Substitutions in a minibinder against a CheW-like domain-containing protein

The target is a CheW-like domain-containing protein, or possibly one domain of it, and the binder is a 67-residue minibinder. All structures and effects described here come from computation, not from experiment.

Target sequence: MGHAARRGRVPGEALHGRSAPGDRPAVPPVTTSLLDSSAAVRACVFALAGQPFAIDVTQVREVAIFEEWTTVPLAPPHLVGVANLRGDVVPIADARAVLGLPARGGARKVPTLIVEAEGFEVALVIDGDVSLEAFGGIVTLDASSPQPHARWALGFLPDGERLVPLLDPGRLLRALKEAQREEE

Starting design: DIFERILAIVLSKFFPPTEGVNIPPPDLDDPEDQERVLARLSPEQRRVFRRIRRQLRRILNHFFPDR

Predicted starting complex, target first:
């Protein structure tokens, strides 16, 4: 056990492990046309509408759960509201529609992942808990992939028999803005 | 103009954020009421108000069409 690839795994030595141990297994046989094994990444893994997604940990500031927020009159549906995060204003944004996911039911508490992209902090709505995981590489899929959320991903992370989209928060934020303007 | 009315409404529900600053909520559709509220703020409260307004304006510019 000489490799602390997963957070929380340690070789007889305390700290190179993180919240989750071990090496990530190789991509299952559904691997497509390209595998970029030089692109090791640590990511926050979360769910939206029961589907797994990831964001590079370097773009994540924290996890926050909002119990109160201020709605914005005439706002698009993906802008849930604005909230106070330690004296600063942050928008709460729901990217489900942009990702082609079913709408979220009403909830009293809104778990979010605070991401920074384009010089801008946004609280992205998530289903619930977030895990921090390490991945050995990014699988790149053909642009003709049938997965609609591939348009907003840097690539895919192997997770057992599944591929988890590694979302680009900057592209996602721009897509949220563009969805508004496309009303014409 | 409609953008500024939206900003004022959100500010009235959102401000003050922290620090224990107590500012009475203004009438949402009355610009003269907003000036009345500002006139009652201390220099410190006014500084916080302007910071929050700037942050909100930046956010709303991102999410609203043509802004």
């Amino acid at each position: 056990m000489g490799h602390a690839a997963r957070r929380g795994r340690v070789p007889g030595e305390a700290l190179h492990g993180r919240s989750a141990p071990g090496d990530r297994p190789a991509v299952p046989p559904v691997t497509t046309s390209l595998l970029d094994s030089s692109a090791a990444v640590r990511a926050c893994v979360f769910a939206l509408a029961g589907q797994p997604f990831a964001i590079d940990v370097t773009q994540v500031r924290e996890v926050a759960i909002f119990e109160e927020w201020t709605t914005v009159p005439l706002a698009p549906p993906h802008l849930v509201g604005v909230a106070n995060l330690r004296g600063d204003v942050v928008p709460i944004a729901d990217a489900r529609a942009v990702l082609g996911l079913p709408a979220r039911g009403g909830a009293r508490k809104v778990p979010t992942l605070i991401v920074e992209a384009e010089g801008f902090e946004v609280a992205l709505v998530i289903d619930g808990d977030v895990s921090l995981e390490a991945f050995g590489g990014i699988v790149t899929l053909d642009a003709s992939s049938p997965q609609p959320h591939a348009r907003w991903a840097l690539g895919f992370l192997p997770d057992g028999e599944r591929l988890v989209p590694l979302l680009d928060p900057g592209r996602l934020l721009r897509a949220l803005k563009e969805a508004q303007r496309e009303e014409e | 103009d409609i953008f500024e009315r939206i900003l004022a409404i959100v500010l009235s529900k959102f401000f003050p954020p922290t620090e224990g600053v107590n500012i009475p909520p203004p009438d949402l559709d009355d610009p003269e009421d907003q000036e009345r509220v500002l006139a009652r703020l201390s220099p410190e409260q006014r500084r916080v108000f302007r910071r929050i307004r700037r942050q909100l304006r930046r956010i709303l510019n991102h999410f609203f069409p043509d802004r």

The starting design sits on the target through its first and third helices. Helix 1 follows the target loop from T70 to L74, and its F14 reaches the strand residues V82, A83, N84 and V89. Helix 3 lays I52, L56, I59 and F63 across a largely nonpolar surface that includes the target's V82, V89 and P91. Alongside, binder R51 and Q55 make polar contacts with target D88, and binder H62 meets a target helix at L173 and K177.

1. Variant F14V/F64L has increased predicted affinity relative to the starting design. At binder position 14, valine gives up the ring's contacts with target T70, V82 and V89, stays against A83 and N84, and gains a backbone hydrogen bond to N84. Just past helix 3, L64 keeps target L74 and A75 but leaves V72. Helix 1 shifts its contacts along the target loop, and binder R67 gains a salt bridge to target E184. Smaller side chains may let the binder settle better, though neither substitution can be credited alone. Both are carried forward.

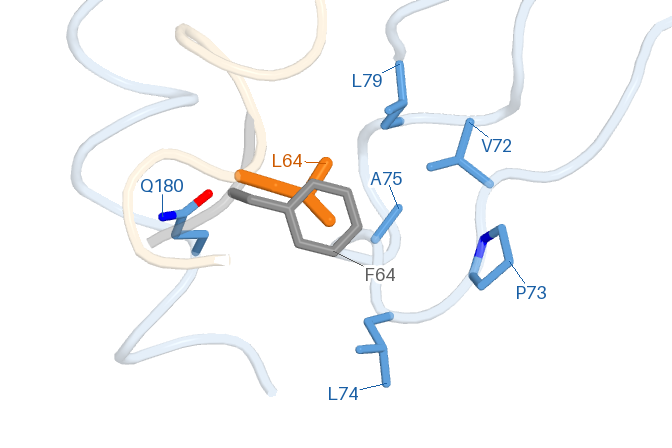
F64L near target V72, L74 and A75, with the old side chain in gray, the new one in orange and target residues in blue. The close-ups each come from a single predicted structure, whose polar contacts are dashed; only those that persist from model to model count as bonds in the text.

2. With I9S/L64T, affinity will probably fall below that of the best design so far. Binder S9 adds a hydrogen bond to target T70, which isoleucine only touched, while T64 keeps target A75 but loses L74. The R67 salt bridge also goes. A hydrogen bond that competes with water may be poor payment for two lost hydrophobic side chains, and the pair is dropped.

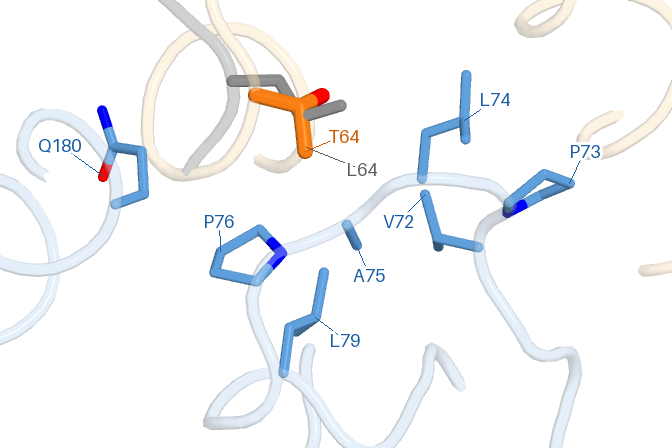
L64T beside target L74 and A75 and their neighbours.

3. In terms of predicted binding, R53K/D66G is a step backward. Neither binder position has a lasting contact with the target before or after, although the salt bridge from binder R67 to target E184 disappears. Glycine might loosen the binder's tail, but the contacts offer no firm explanation. Neither substitution is kept.

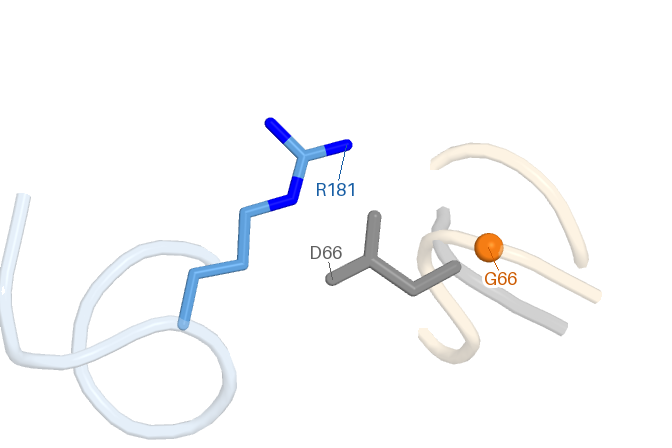
D66G with target R181.

4. Variant R58E roughly matches the best design so far in computed affinity. The binder's arginine hydrogen-bonds to the backbone of target G119 and lies against F120, whereas glutamate only grazes F120. The R67 salt bridge is lost again. These contacts seem to be worth little here, but with nothing gained, R58 stays.

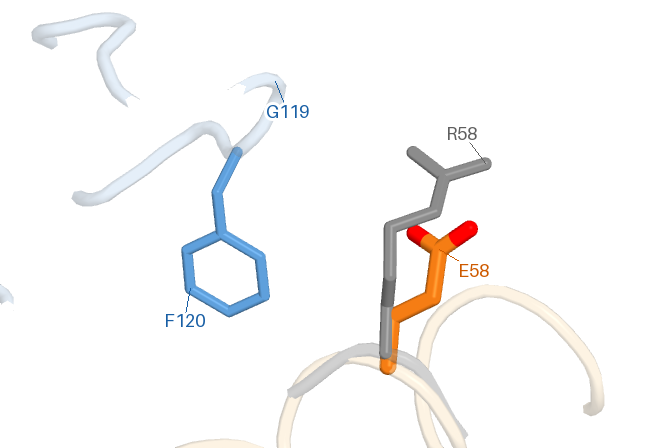
R58E beside target G119 and F120.

5. With I52F, affinity is expected to increase. The binder's isoleucine touches only target V89, while phenylalanine keeps that contact and extends to N84 and G87. A flat ring plausibly covers this stretch better, since glycine has no side chain to get in its way. Binder V10 and K13 also regain target V72 and T70, and the gain comes despite the loss of the R67 salt bridge. F52 joins the best design so far.

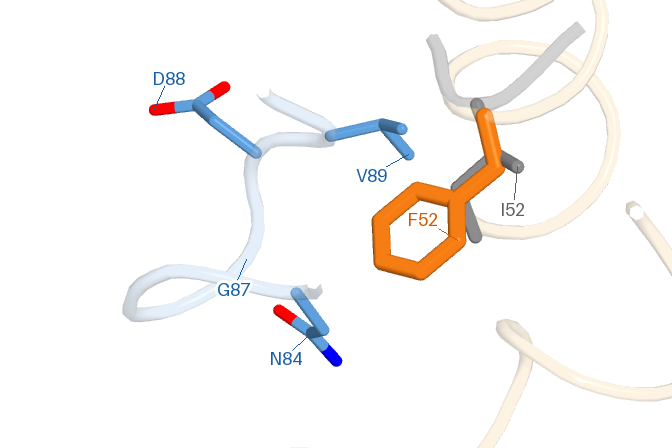
I52F with target N84, G87, D88 and V89.

6. For modelled binding, I6L/I59Y is a large step backward. The variant cannot be placed reliably on the target, so its contacts are unknown. Binder I6 had rested on target P73 and L74, and I59 on V82, V89, V90 and P91. A bulky tyrosine with a polar hydroxyl may not fit that central nonpolar site, although I6L could share the blame. Both isoleucines remain.

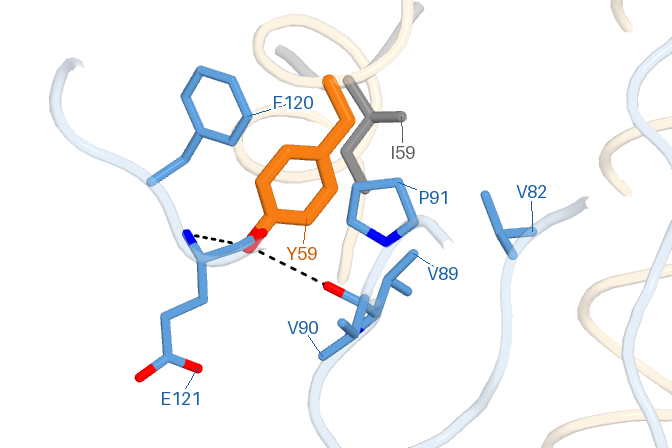
I59Y among target V82, V89, V90, P91 and F120.

7. Variant R58E, now in the design carrying F52, leaves predicted affinity about level. Here the binder's arginine only leans on target F120, and glutamate reduces that to a glancing touch. Little appears to be at stake, and the substitution is not adopted.

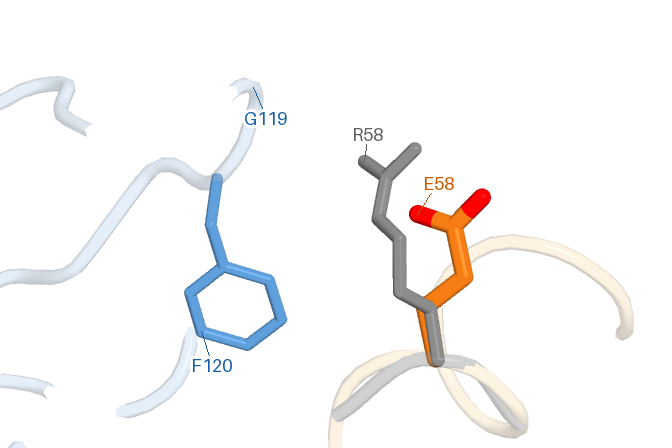
R58E next to target G119 and F120.

8. With D1S/T18V, affinity will probably rise. Both positions lie in binder loops, and neither has a persistent target contact in either form. The contacts do not explain the gain, which might come from an effect on the binder's own conformation. Both substitutions are carried forward.

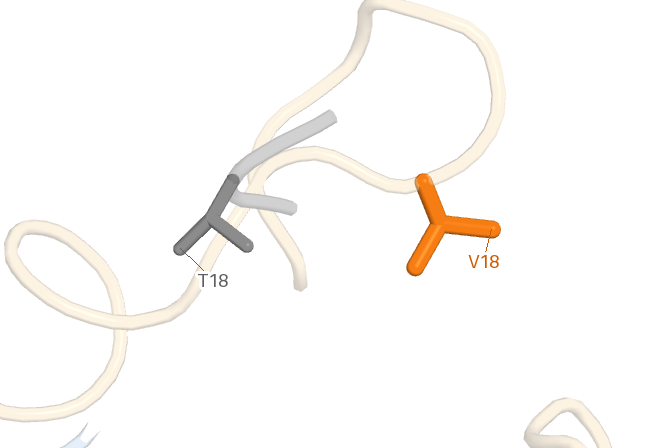
T18V, with the old binder overlaid on the new pose and no target residue near enough to draw.

9. In terms of predicted binding, V14I/L64I loses ground to the best design so far. Binder I14 adds target V82 and N84 to the A83 and V89 that valine now touches. Binder L64 has by this stage acquired a backbone hydrogen bond to target Q180, and I64 loses it while staying on A75. Binder P65 picks up target Q180 and E184. Branching close to the backbone at position 64 may reposition the tail, or position 14 may be crowded. More contacts need not mean a better fit, and the pair is discarded.

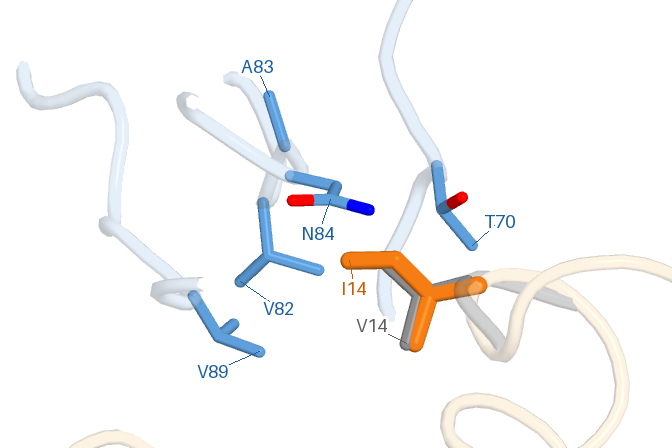
V14I with target T70, V82, A83, N84 and V89.

10. Variant L56F/D66E has sharply decreased predicted affinity. Binder L56 lies on target V82 and V89, while F56 keeps V82 but trades V89 for V72, which binder L60 then loses. Position 66 remains without a stable contact. The ring probably displaces its neighbour in an already filled space, though D66E may contribute. Neither is retained.

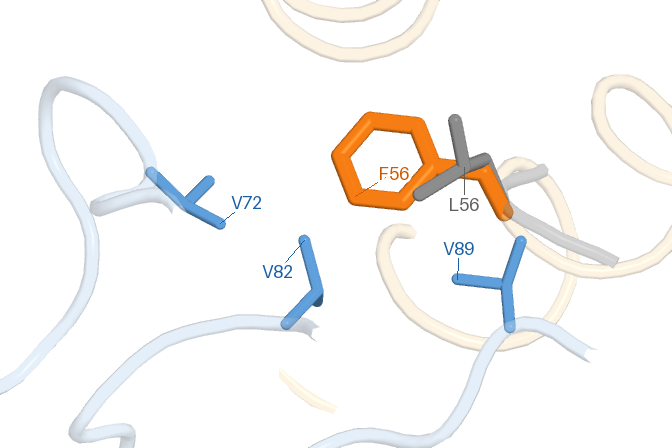
L56F with target V72, V82 and V89.

11. With L64V/D66E, affinity is expected to decrease. Like isoleucine, valine at binder position 64 keeps target A75 but loses the backbone hydrogen bond to Q180, which binder P65 now touches. E66 again has no regular partner. Threonine, isoleucine and valine all branch at the beta carbon, so their shared decline suggests that this shape suits the position poorly, although each came with another substitution. L64 and D66 stay.

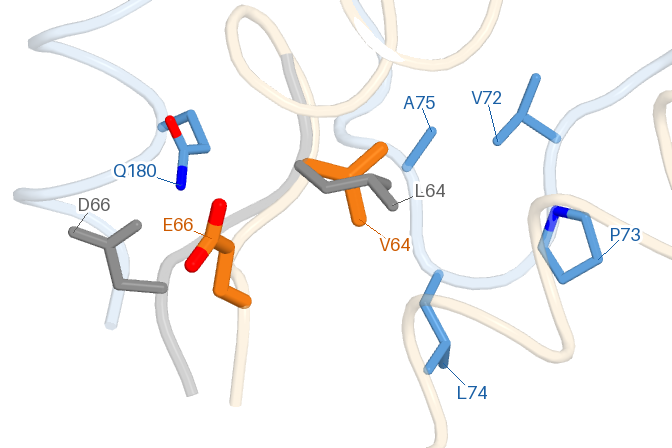
L64V/D66E near target V72 to A75 and Q180.

12. For computed binding, K13Q/V14F is a major setback. Binder K13 lies against target T70, whereas glutamine only brushes T70 and T71. The restored F14 adds target V82 and N84, but binder F52 loses N84 and binder R51 loses its salt bridge to target D88. The two rings may compete for the space around N84, and the weaker hold on T70 may add to the cost. The variant is set aside.

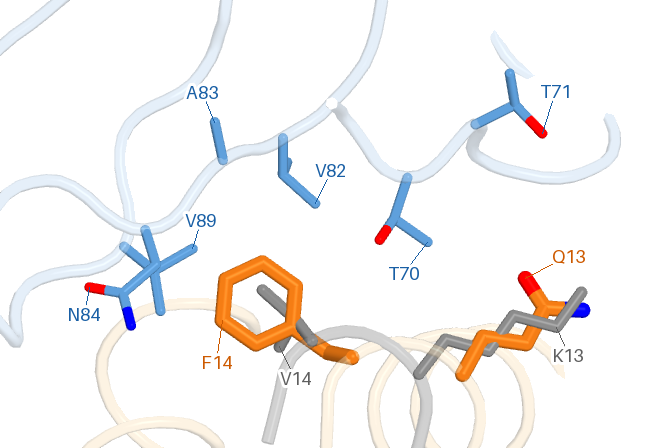
K13Q/V14F with target T70, T71, V82, A83, N84 and V89.

13. Variant L60N/L64Q has far lower predicted affinity, and no dependable bound arrangement emerges. The binder's leucines had covered target V72 and A75. Polar amides are likely poor partners for that nonpolar loop, and asparagine may also weaken helix 3. Both leucines are kept.

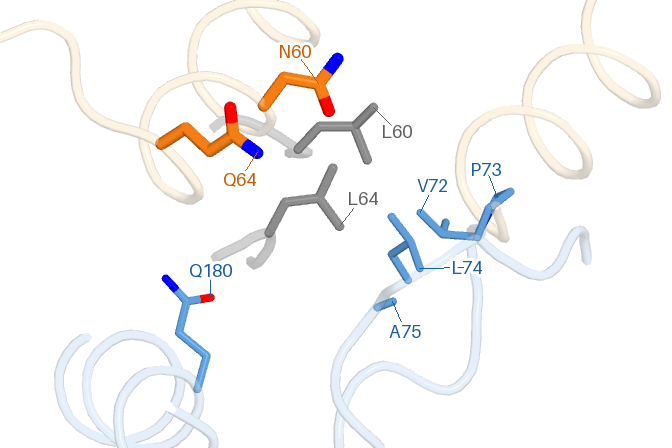
L60N/L64Q overlaid on the earlier design's pose, near target V72 to A75 and Q180.

14. With L56V/F63Q, affinity will probably drop steeply, and the binder's position again becomes uncertain. Binder L56 had reached target V82 and V89, and F63 had filled a pocket formed by target H78, L79, P91, A93 and F120. A shorter valine and a polar glutamine presumably leave these surfaces poorly covered. Neither is carried forward.

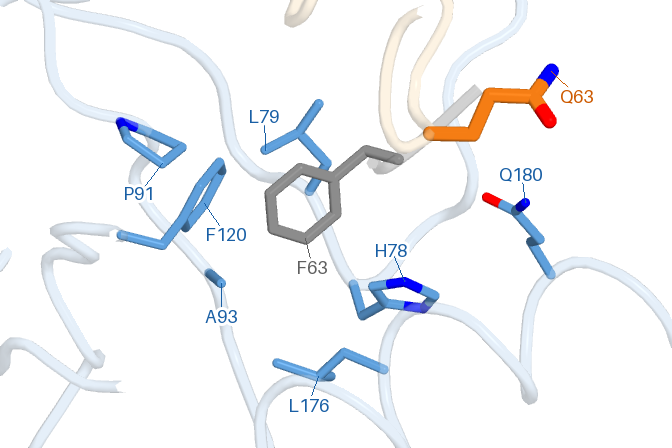
L56V/F63Q overlaid on the earlier design's pose, showing position 63 among target H78, L79, P91, A93 and F120.

15. In terms of predicted binding, R58E is a step backward from the best design so far, which now carries S1 and V18. Glutamate gives up the hydrogen bond to the backbone of target G119 and most of the contact with F120. Similar losses made no clear difference in variant 4, so the contacts alone do not account for this decline. R58 is retained.

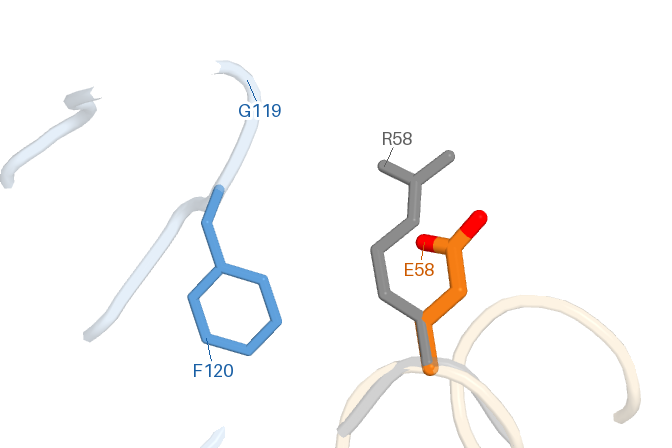
R58E alongside target G119 and F120.

The best design overall is variant 8, which differs from the start by D1S/F14V/T18V/I52F/F64L. It is predicted to bind far better than the starting design, with a confidently modelled interface.

Final design: SIFERILAIVLSKVFPPVEGVNIPPPDLDDPEDQERVLARLSPEQRRVFRRFRRQLRRILNHFLPDR

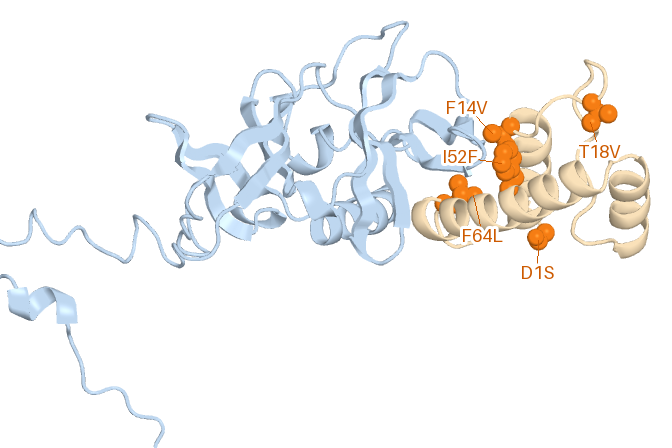
The final complex, with the target in pale blue, the binder in pale orange and side chains that differ from the start as orange spheres.

The predictions favor a binder whose helix 3 covers the target's nonpolar surface with well-fitted side chains: leucine at 56 and isoleucine at 59 over target V82 and V89, leucine at 60 on target V72, and phenylalanine at 63 in the pocket by target L79 and P91. The clearest single gain is an aromatic ring at binder position 52, over target N84, G87 and V89. A small valine at binder 14 appears to suit that ring, and leucine is the preferred residue at 64. Binder I6, V10 and K13 line the target's T70 to L74 loop, while R51 and Q55 pair with target D88 and H62 meets the target helix, though the roles of these last three are untested.

The predictions disfavor extra bulk at binder positions 14, 56 and 59, a shorter side chain at 56, polar residues at 60, 63 and 64, and beta-branching at 64. These cautions are inferred from paired substitutions. Glutamate at 58, tested alone, brings no predicted benefit over arginine.